A phenylalanine on a β-strand is the landmark of this site on an Acinetobacter DUF6984 domain-containing protein. Around it lie further strands and several loops bearing acidic side chains. The binder is a nanobody (VHH), and both chains are numbered sequentially, without an antibody numbering scheme.

Target sequence: MKLLTIDEIFIIKSLIEISQIKINIPVALDKCYSIPMNDGGMGSFKIIYPEEICSDFGELTTTGTQIDYSDHGKYVNIALFIDRNFIPREIDSFVGDSSSLTEPFKIENIKKIYLI

Starting nanobody: DVQLVESGGGLVQAGGSLRLSCAASGFTINLYYMYWGRQAPGKGREWVSFIQAYIGYTAYASSVKGRFTISRDNAKNTLYLQMNNLKPEDTALYYCAKASGGPEPANIASWGQGTQVTVSS

Structure prediction before any mutation:
């Protein structure tokens, strides 16, 4: 597990900022970590807090906030998942053709940030 | 109170088609990653296809890509698997599943009972 990168923090903050759901950020994101998810290399990751905030997450659900991202011409959709306490737990990254993400996230590859 | 009930399985000749259904209750399917998986006799469970929460992009195991199509009808809260050009190696018990969070096997939270598909040569 590694500290969230500047690019990862920007993605998380952007998805939170446009949310109409009140998102609970218990610890500054620059003190949080990422763990890659087993999604076939599409770039999804878990957000790990430096101390246990709540052991009972409940089921994770999406906020409906979205990023359109371009990975060397491949369309990627990025979304936020929150727990029952509205705490961000996962960033979901789906490459449109289900292939692997070519490289780590870069802010300059973001094309659109929106709420559905 | 989460329920997943598969139907549409049966016996079919090689090259044939079947459409599986998974009726969901106790949750709204478009808010979750939804899966079809299968288990052949004497083998472990393998994923077949999944559909992304909300936006609905799809992914397929290489063995079924181009032959199977996952879809959902949010108004009926129902997941589908259209299976074309069936082969004897597709014979298995087919399950639908609901995930909690993104597309990771450990996130699968609930499974259906399964529906048997048998492909004869």
């Amino acid at each position: 597990m590694k500290l969230l990168t500047i690019d990862e923090i920007f993605i998380i903050k952007s998805l939170i900022e446009i949310s109409q759901i009140k998102i609970n950020i218990p610890v500054a994101l620059d003190k949080c970590y990422s763990i890659p998810m087993n999604d076939g290399g599409m770039g999804s990751f878990k957000i790990i807090y430096p101390e246990e905030i709540c052991s009972d997450f409940g089921e994770l659900t999406t906020t409906g906030t979205q990023i359109d991202y371009s990975d060397h011409g491949k369309y990627v959709n990025i979304a936020l998942f929150i727990d029952r306490n509205f705490i961000p737990r996962e960033i979901d990254s789906f490459v449109g053709d289900s292939s692997s993400l070519t490289e780590p996230f870069k802010i300059e590859n973001i094309k659109k940030i929106y709420l559905i | 109170d989460v329920q997943l009930v598969e139907s549409g399985g049966g016996l079919v000749q090689a090259g044939g088609s079947l459409r599986l259904s998974c009726a969901a209750s106790g949750f709204t399917i478009n808010l979750y990653y939804m899966y079809w998986g299968r288990q052949a006799p004497g083998k472990g469970r393998e994923w077949v296809s999944f559909i992304q929460a909300y936006i609905g992009y799809t992914a397929y195991a290489s063995s079924v890509k181009g032959r199977f199509t996952i879809s959902r009808d949010n108004a009926k809260n129902t997941l589908y698997l259209q299976m074309n050009n069936l082969k004897p190696e597709d014979t298995a018990l087919y399950y639908c599943a609901k995930a909690s969070g993104g597309p990771e096997p450990a996130n699968i939270a609930s499974w259906g009972q399964g529906t048997q598909v048998t492909v004869s040569s």

All structures here are computer models, and every effect on binding is predicted from them, not measured.

In the starting complex, that phenylalanine, target F94, is surrounded by binder Y33 from CDR1 and F50, Q52 and Y57 from CDR2. CDR3 reaches the target loops bearing D39 and E59, as well as the strand residues K46 and E90. Each variant is made from the running best and compared with it.

P105Q, in CDR3, reduces predicted binding. The proline only grazes target N38, and with glutamine the model cannot place the nanobody reliably. So light a contact does not explain the loss, though the proline ring may help to hold the loop in shape. The starting design remains the running best.

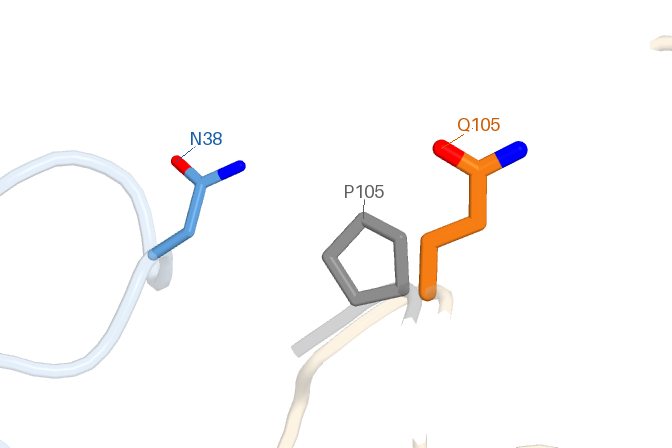
P105Q beside target N38, with the old side chain in gray, the new one in orange and the target in blue. Only one of the repeated predictions is pictured each time, with dashes for its possible hydrogen bonds; only those that persist from model to model count as bonds in the text.

P103K, also in CDR3, increases predicted affinity and is carried forward. Proline merely rests against target D39. Lysine keeps that contact, lies along target M42 and F94, forms salt bridges with D39 and D92, and hydrogen-bonds to S44 and the backbone of S93. Both parts of the side chain appear useful: the methylene groups meet nonpolar surface, and the ammonium group reaches a pocket lined with oxygen atoms.

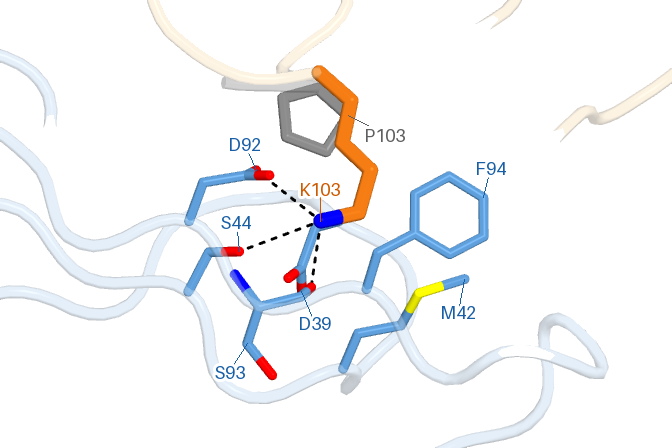
P103K among target D39, M42, S44, D92, S93 and F94.

With K103V+N107H in CDR3, the nanobody is far less likely to bind, by the model. Valine has neither the reach nor the charge to bridge target D39 and D92, while histidine displaces an asparagine at the fringe of target M37 and E90. No dependable complex emerges. Loss of the lysine is a plausible cause, but the two effects cannot be separated here.

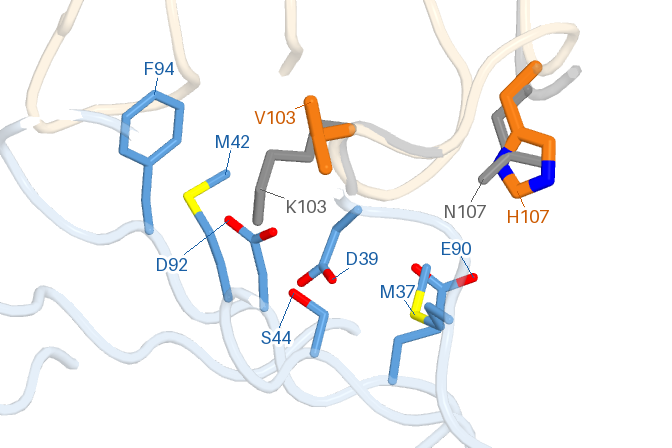
K103V+N107H with target M37, D39, M42, S44, E90, D92 and F94.

Y33G, in CDR1, makes predicted binding much weaker. The tyrosine lies against target D92 and F94 and hydrogen-bonds to the aspartate, serving polar and aromatic neighbors at once. Glycine has no side chain for either task, which probably explains why the model finds no convincing arrangement.

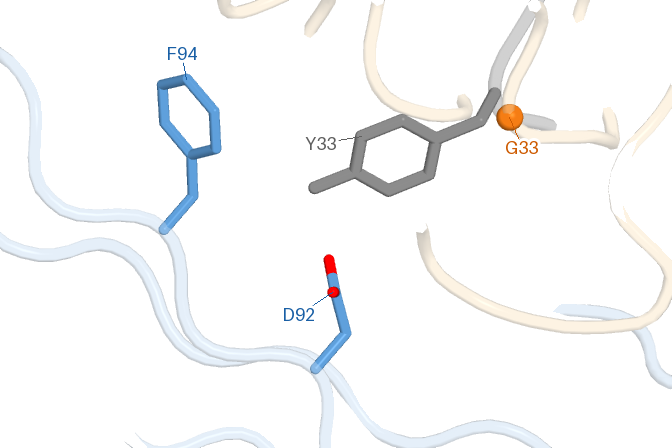
Y33G beside target D92 and F94.

The CDR2 variant F50Y is predicted to bind more tightly and becomes the running best. Either ring sits against target F94, and elsewhere binder Y32 gains contact with target E59. The added hydroxyl has no evident hydrogen-bond partner on the target, so the local contacts leave the improvement unexplained.

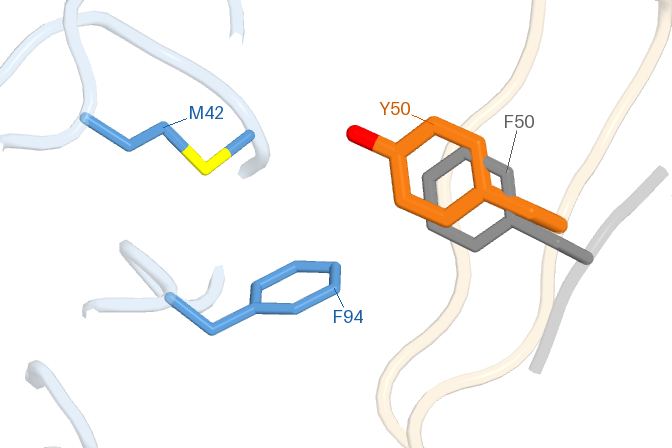
F50Y near target M42 and F94.

Y50A sharply decreases predicted affinity. Alanine falls short of target F94 and finds no lasting partner. Binder Y32 shifts from target E59 to T61, and binder E104 loses its hydrogen bond to the backbone of target N38. New contacts with target T62 and Q66 apparently cannot make up for the missing ring.

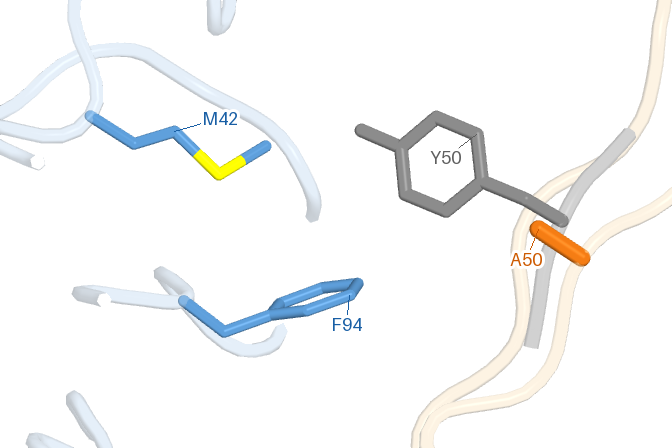
Y50A near target M42 and F94.

For A59Q+K98N, predicted binding is greatly reduced. Binder A59, in CDR2, only brushes target F94 and S98, whereas binder K98, in CDR3, forms a salt bridge with target E59. The variant has no trustworthy modelled position. Losing the charge pair, crowding by the larger glutamine, or both could be responsible.

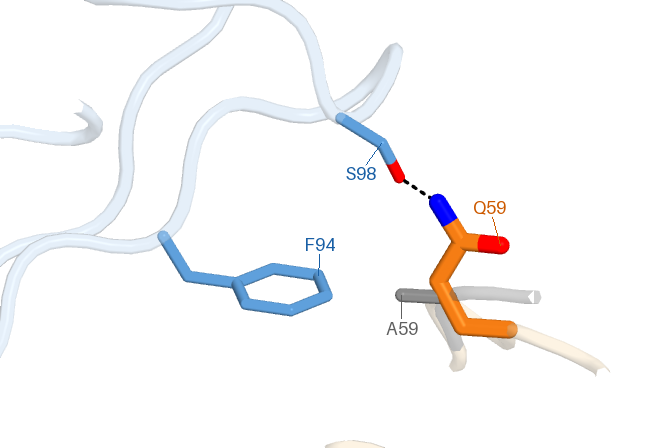
A59Q beside target F94 and S98.

Y50W gives a nanobody predicted to bind far more weakly. Tryptophan still meets target F94, as tyrosine does, but binder Y33 and Q52 both lose their hold on that ring, and binder Y32 trades packing at target E59 for T61. The bulky indole seems to keep its own contact at its neighbors' expense, and tyrosine stays.

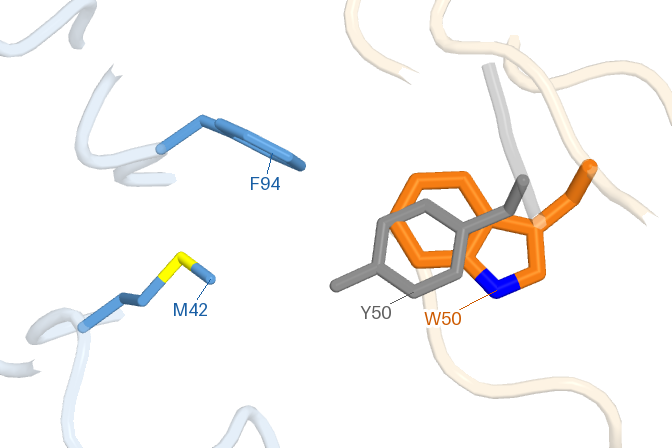
Y50W near target M42 and F94.

I55S+E104S lowers predicted affinity steeply. In CDR2, I55 leans on target Q66. In CDR3, E104 lies against target M37 and N38, hydrogen-bonds to the N38 backbone and pairs with the charge of K46. Serines offer neither the nonpolar bulk nor the negative charge, and the model settles on no clear complex. Each replacement's share of the loss is unknown.

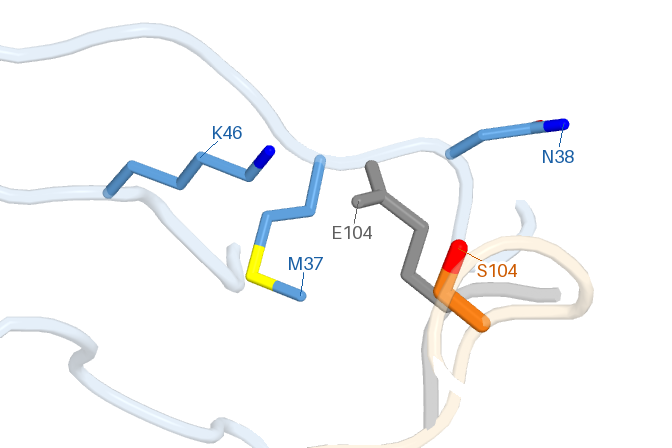
E104S with target M37, N38 and K46.

After G101S, in CDR3, predicted binding is much weaker. The glycine makes a backbone-to-backbone hydrogen bond with target L60, whereas serine simply rests against that residue. Binder S100 also loses its bond to the L60 backbone, binder T58 its bond to target S98, and binder K103 its contact with target M42. Even a small side chain may disturb a close approach between main chains.

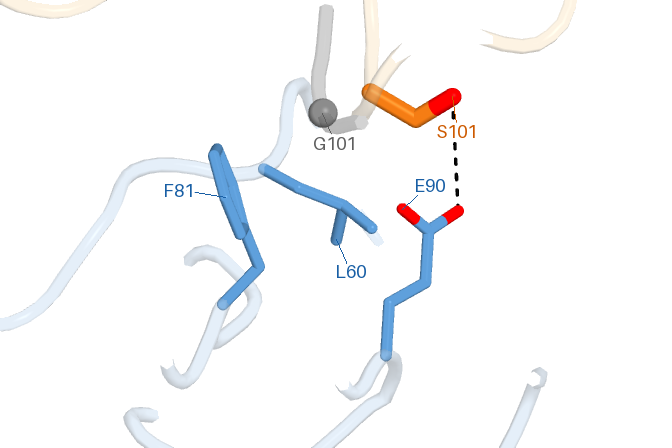
G101S with target L60, F81 and E90.

E104P reduces predicted binding. Proline only skims target N38 and D39, giving up the glutamate's salt bridge to K46, its contact with M37 and its bond to the N38 backbone. Binder N107 also loses its hydrogen bond to target E90. The carboxylate appears well matched to this positive spot in a largely acidic site.

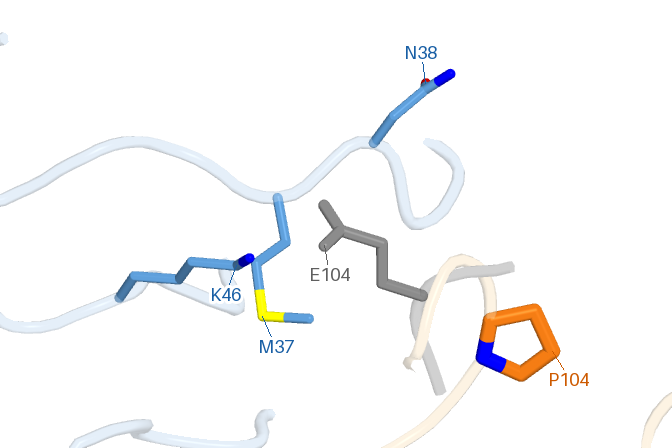
E104P with target M37, N38 and K46.

With Y57L+S100N, predicted binding is improved, and both replacements join the running best. In CDR2, leucine keeps the tyrosine's contacts with target Y75, F94 and G96, a largely nonpolar patch, but leaves N77. In CDR3, asparagine lies against target E59 and bonds to the L60 backbone through its own main chain, taking the place of the bonds from binder S100 and G101. Either replacement, or the pair, could account for the gain.

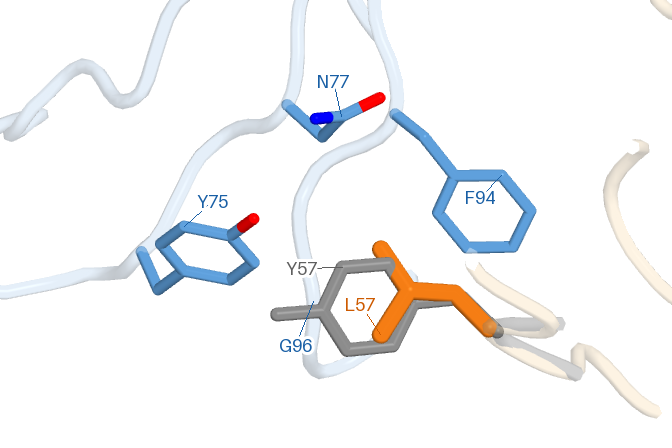
Y57L among target Y75, N77, F94 and G96.

Q52L, in CDR2, leaves the nanobody much less likely to bind, by the model. Glutamine hydrogen-bonds to target N77 and flanks F94, while leucine hardly reaches N77 and cannot bond to it through its side chain. Binder I55 also parts from target Q66 and I116, and binder T58 from target S98. The amide may therefore help to position the whole loop.

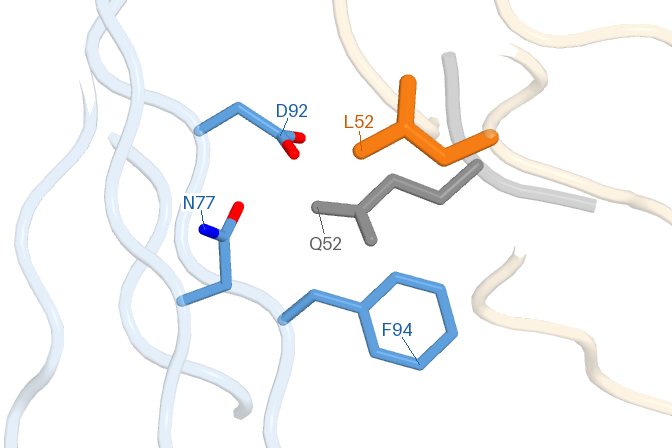
Q52L with target N77, D92 and F94.

Y32H+K103F brings a large decrease in predicted affinity. In CDR1, histidine preserves the tyrosine's contact and hydrogen bond with target E59. Phenylalanine retains contact with target D39 and a main-chain bond to D92, but loses the lysine's salt bridges, its bonds to S44 and S93, and its packing with M42 and F94. The contacts point toward position 103, although a paired change cannot establish that.

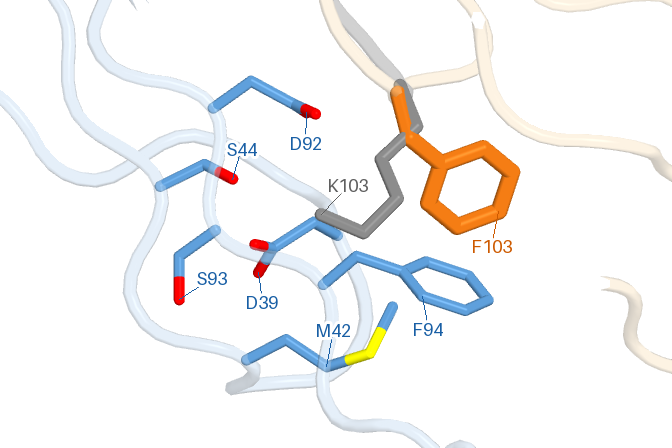
K103F among target D39, M42, S44, D92, S93 and F94.

The variant Y50V is predicted to bind more weakly. Like alanine, valine gives up target F94 and makes no persistent contact of its own, and binder P105 slips away from target N38. Taken with the tryptophan result, this suggests that position 50 needs the reach of a single six-membered ring, and that nonpolar character alone is insufficient.

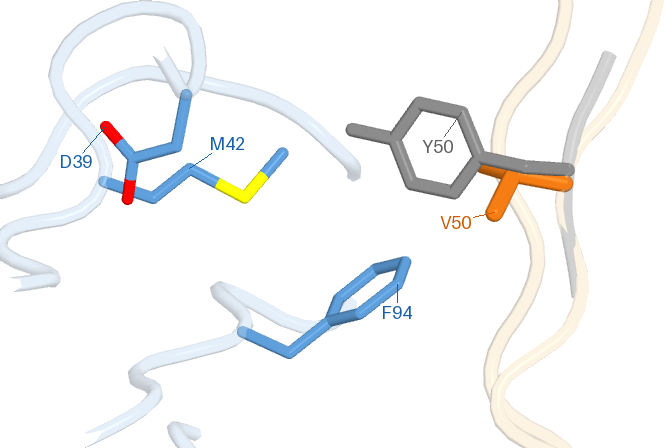
Y50V near target D39, M42 and F94.

With N107S, in CDR3, predicted affinity decreases. The asparagine hydrogen-bonds to target E90, whereas the shorter serine holds on to nothing on the target. Binder K103 loses its main-chain bond to target D92, and binder P105 its contact with target N38, so the asparagine may also brace the loop.

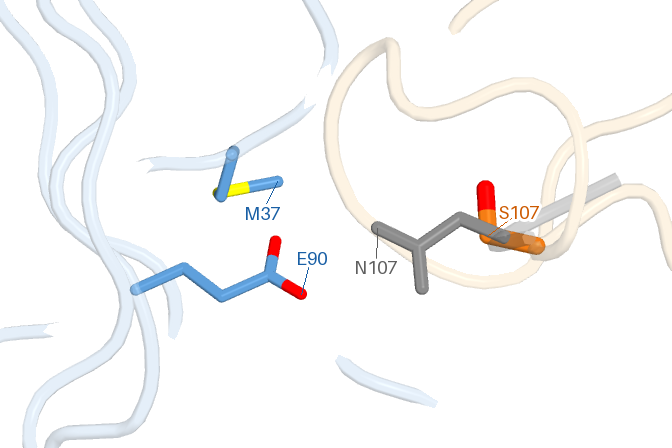
N107S beside target M37 and E90.

G102K, in CDR3, greatly reduces predicted binding. The glycine's main-chain bond to target E90 survives, and the new lysine forms salt bridges with target D39 and D92 and hydrogen bonds with S44 and the S93 backbone. These, however, are already the partners of binder K103, which loses its D39 salt bridge and M42 contact. The two lysines seem to compete for a pocket suited to one charge.

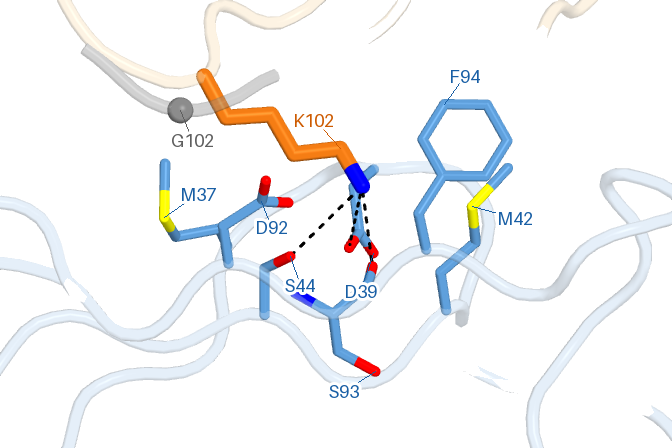
G102K among target M37, D39, M42, S44, D92, S93 and F94.

For L57H, in CDR2, predicted binding is weaker. Histidine stays against target Y75 and F94 and adds a hydrogen bond to Y75, but lacks the leucine's contact with G96. Binder Y33 draws away from target F94, and main-chain bonds from binder T58 and K103 to the target disappear. The new bond apparently does not repay the poorer fit around it.

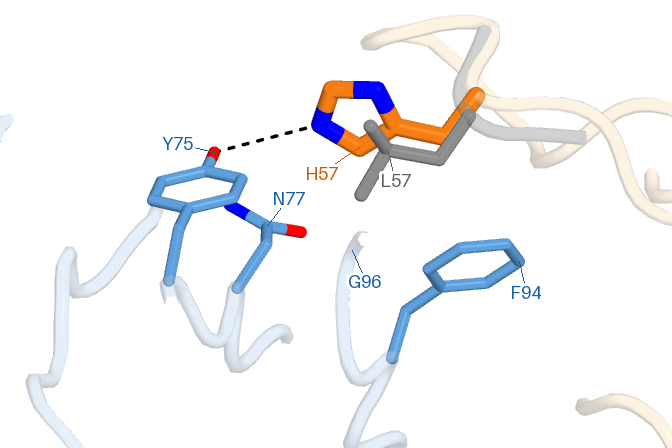
L57H among target Y75, N77, F94 and G96.

K103L makes predicted affinity fall sharply. Leucine keeps the contact with target D39 and the main-chain bond to D92, but the salt bridges, the bonds to S44 and S93, and the contacts with M42 and F94 are gone. As a single replacement, it isolates the lysine's importance and supports the inference that nonpolar bulk cannot stand in for a long, positively charged side chain.

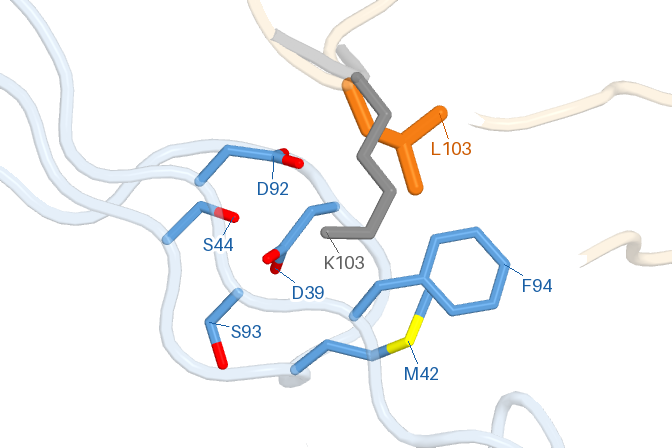
K103L among target D39, M42, S44, D92, S93 and F94.

The best design overall carries F50Y+Y57L+S100N+P103K. Its predicted binding is much stronger than that of the starting nanobody, and its interface is modelled with confidence.

Final nanobody: DVQLVESGGGLVQAGGSLRLSCAASGFTINLYYMYWGRQAPGKGREWVSYIQAYIGLTAYASSVKGRFTISRDNAKNTLYLQMNNLKPEDTALYYCAKANGGKEPANIASWGQGTQVTVSS

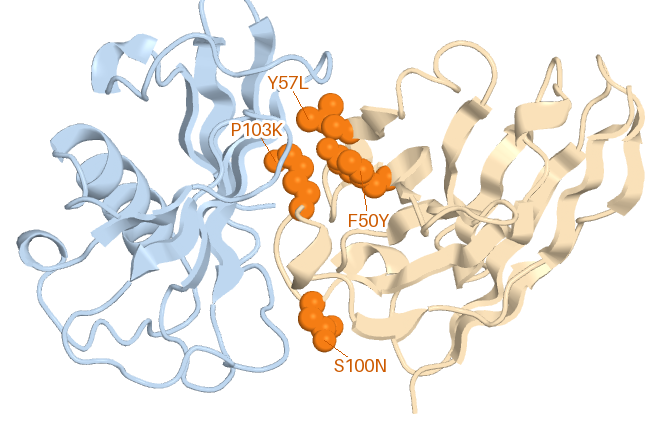
The final complex, with the target in pale blue, the binder in pale orange and the side chains that differ from the start as orange spheres.

The predictions favor a binder that encloses target F94 and supplies one positive charge to the neighboring pocket formed by D39, S44, D92 and S93. Lysine at binder position 103 serves both ends. Around F94, the preferred binder residues are tyrosines at 33 and 50, a glutamine at 52 that bonds to target N77, and leucine at 57, which outperforms histidine but is favored over tyrosine only as tested together with N100.

Toward the edges, the predictions favor binder E104 opposite target K46, binder N107 within reach of target E90, and a CDR3 that keeps its glycines at 101 and 102 and its proline at 105. Binder Y32 and K98 engage target E59, and binder I55 meets target Q66, although none is tested alone.

The replacements to avoid are small side chains or tryptophan at binder position 50, nonpolar residues in place of Q52 or K103, removal of the ring at 33, and a second lysine aimed at the occupied pocket. In these models, a new contact is worth little when it dislodges those that its neighbors already make.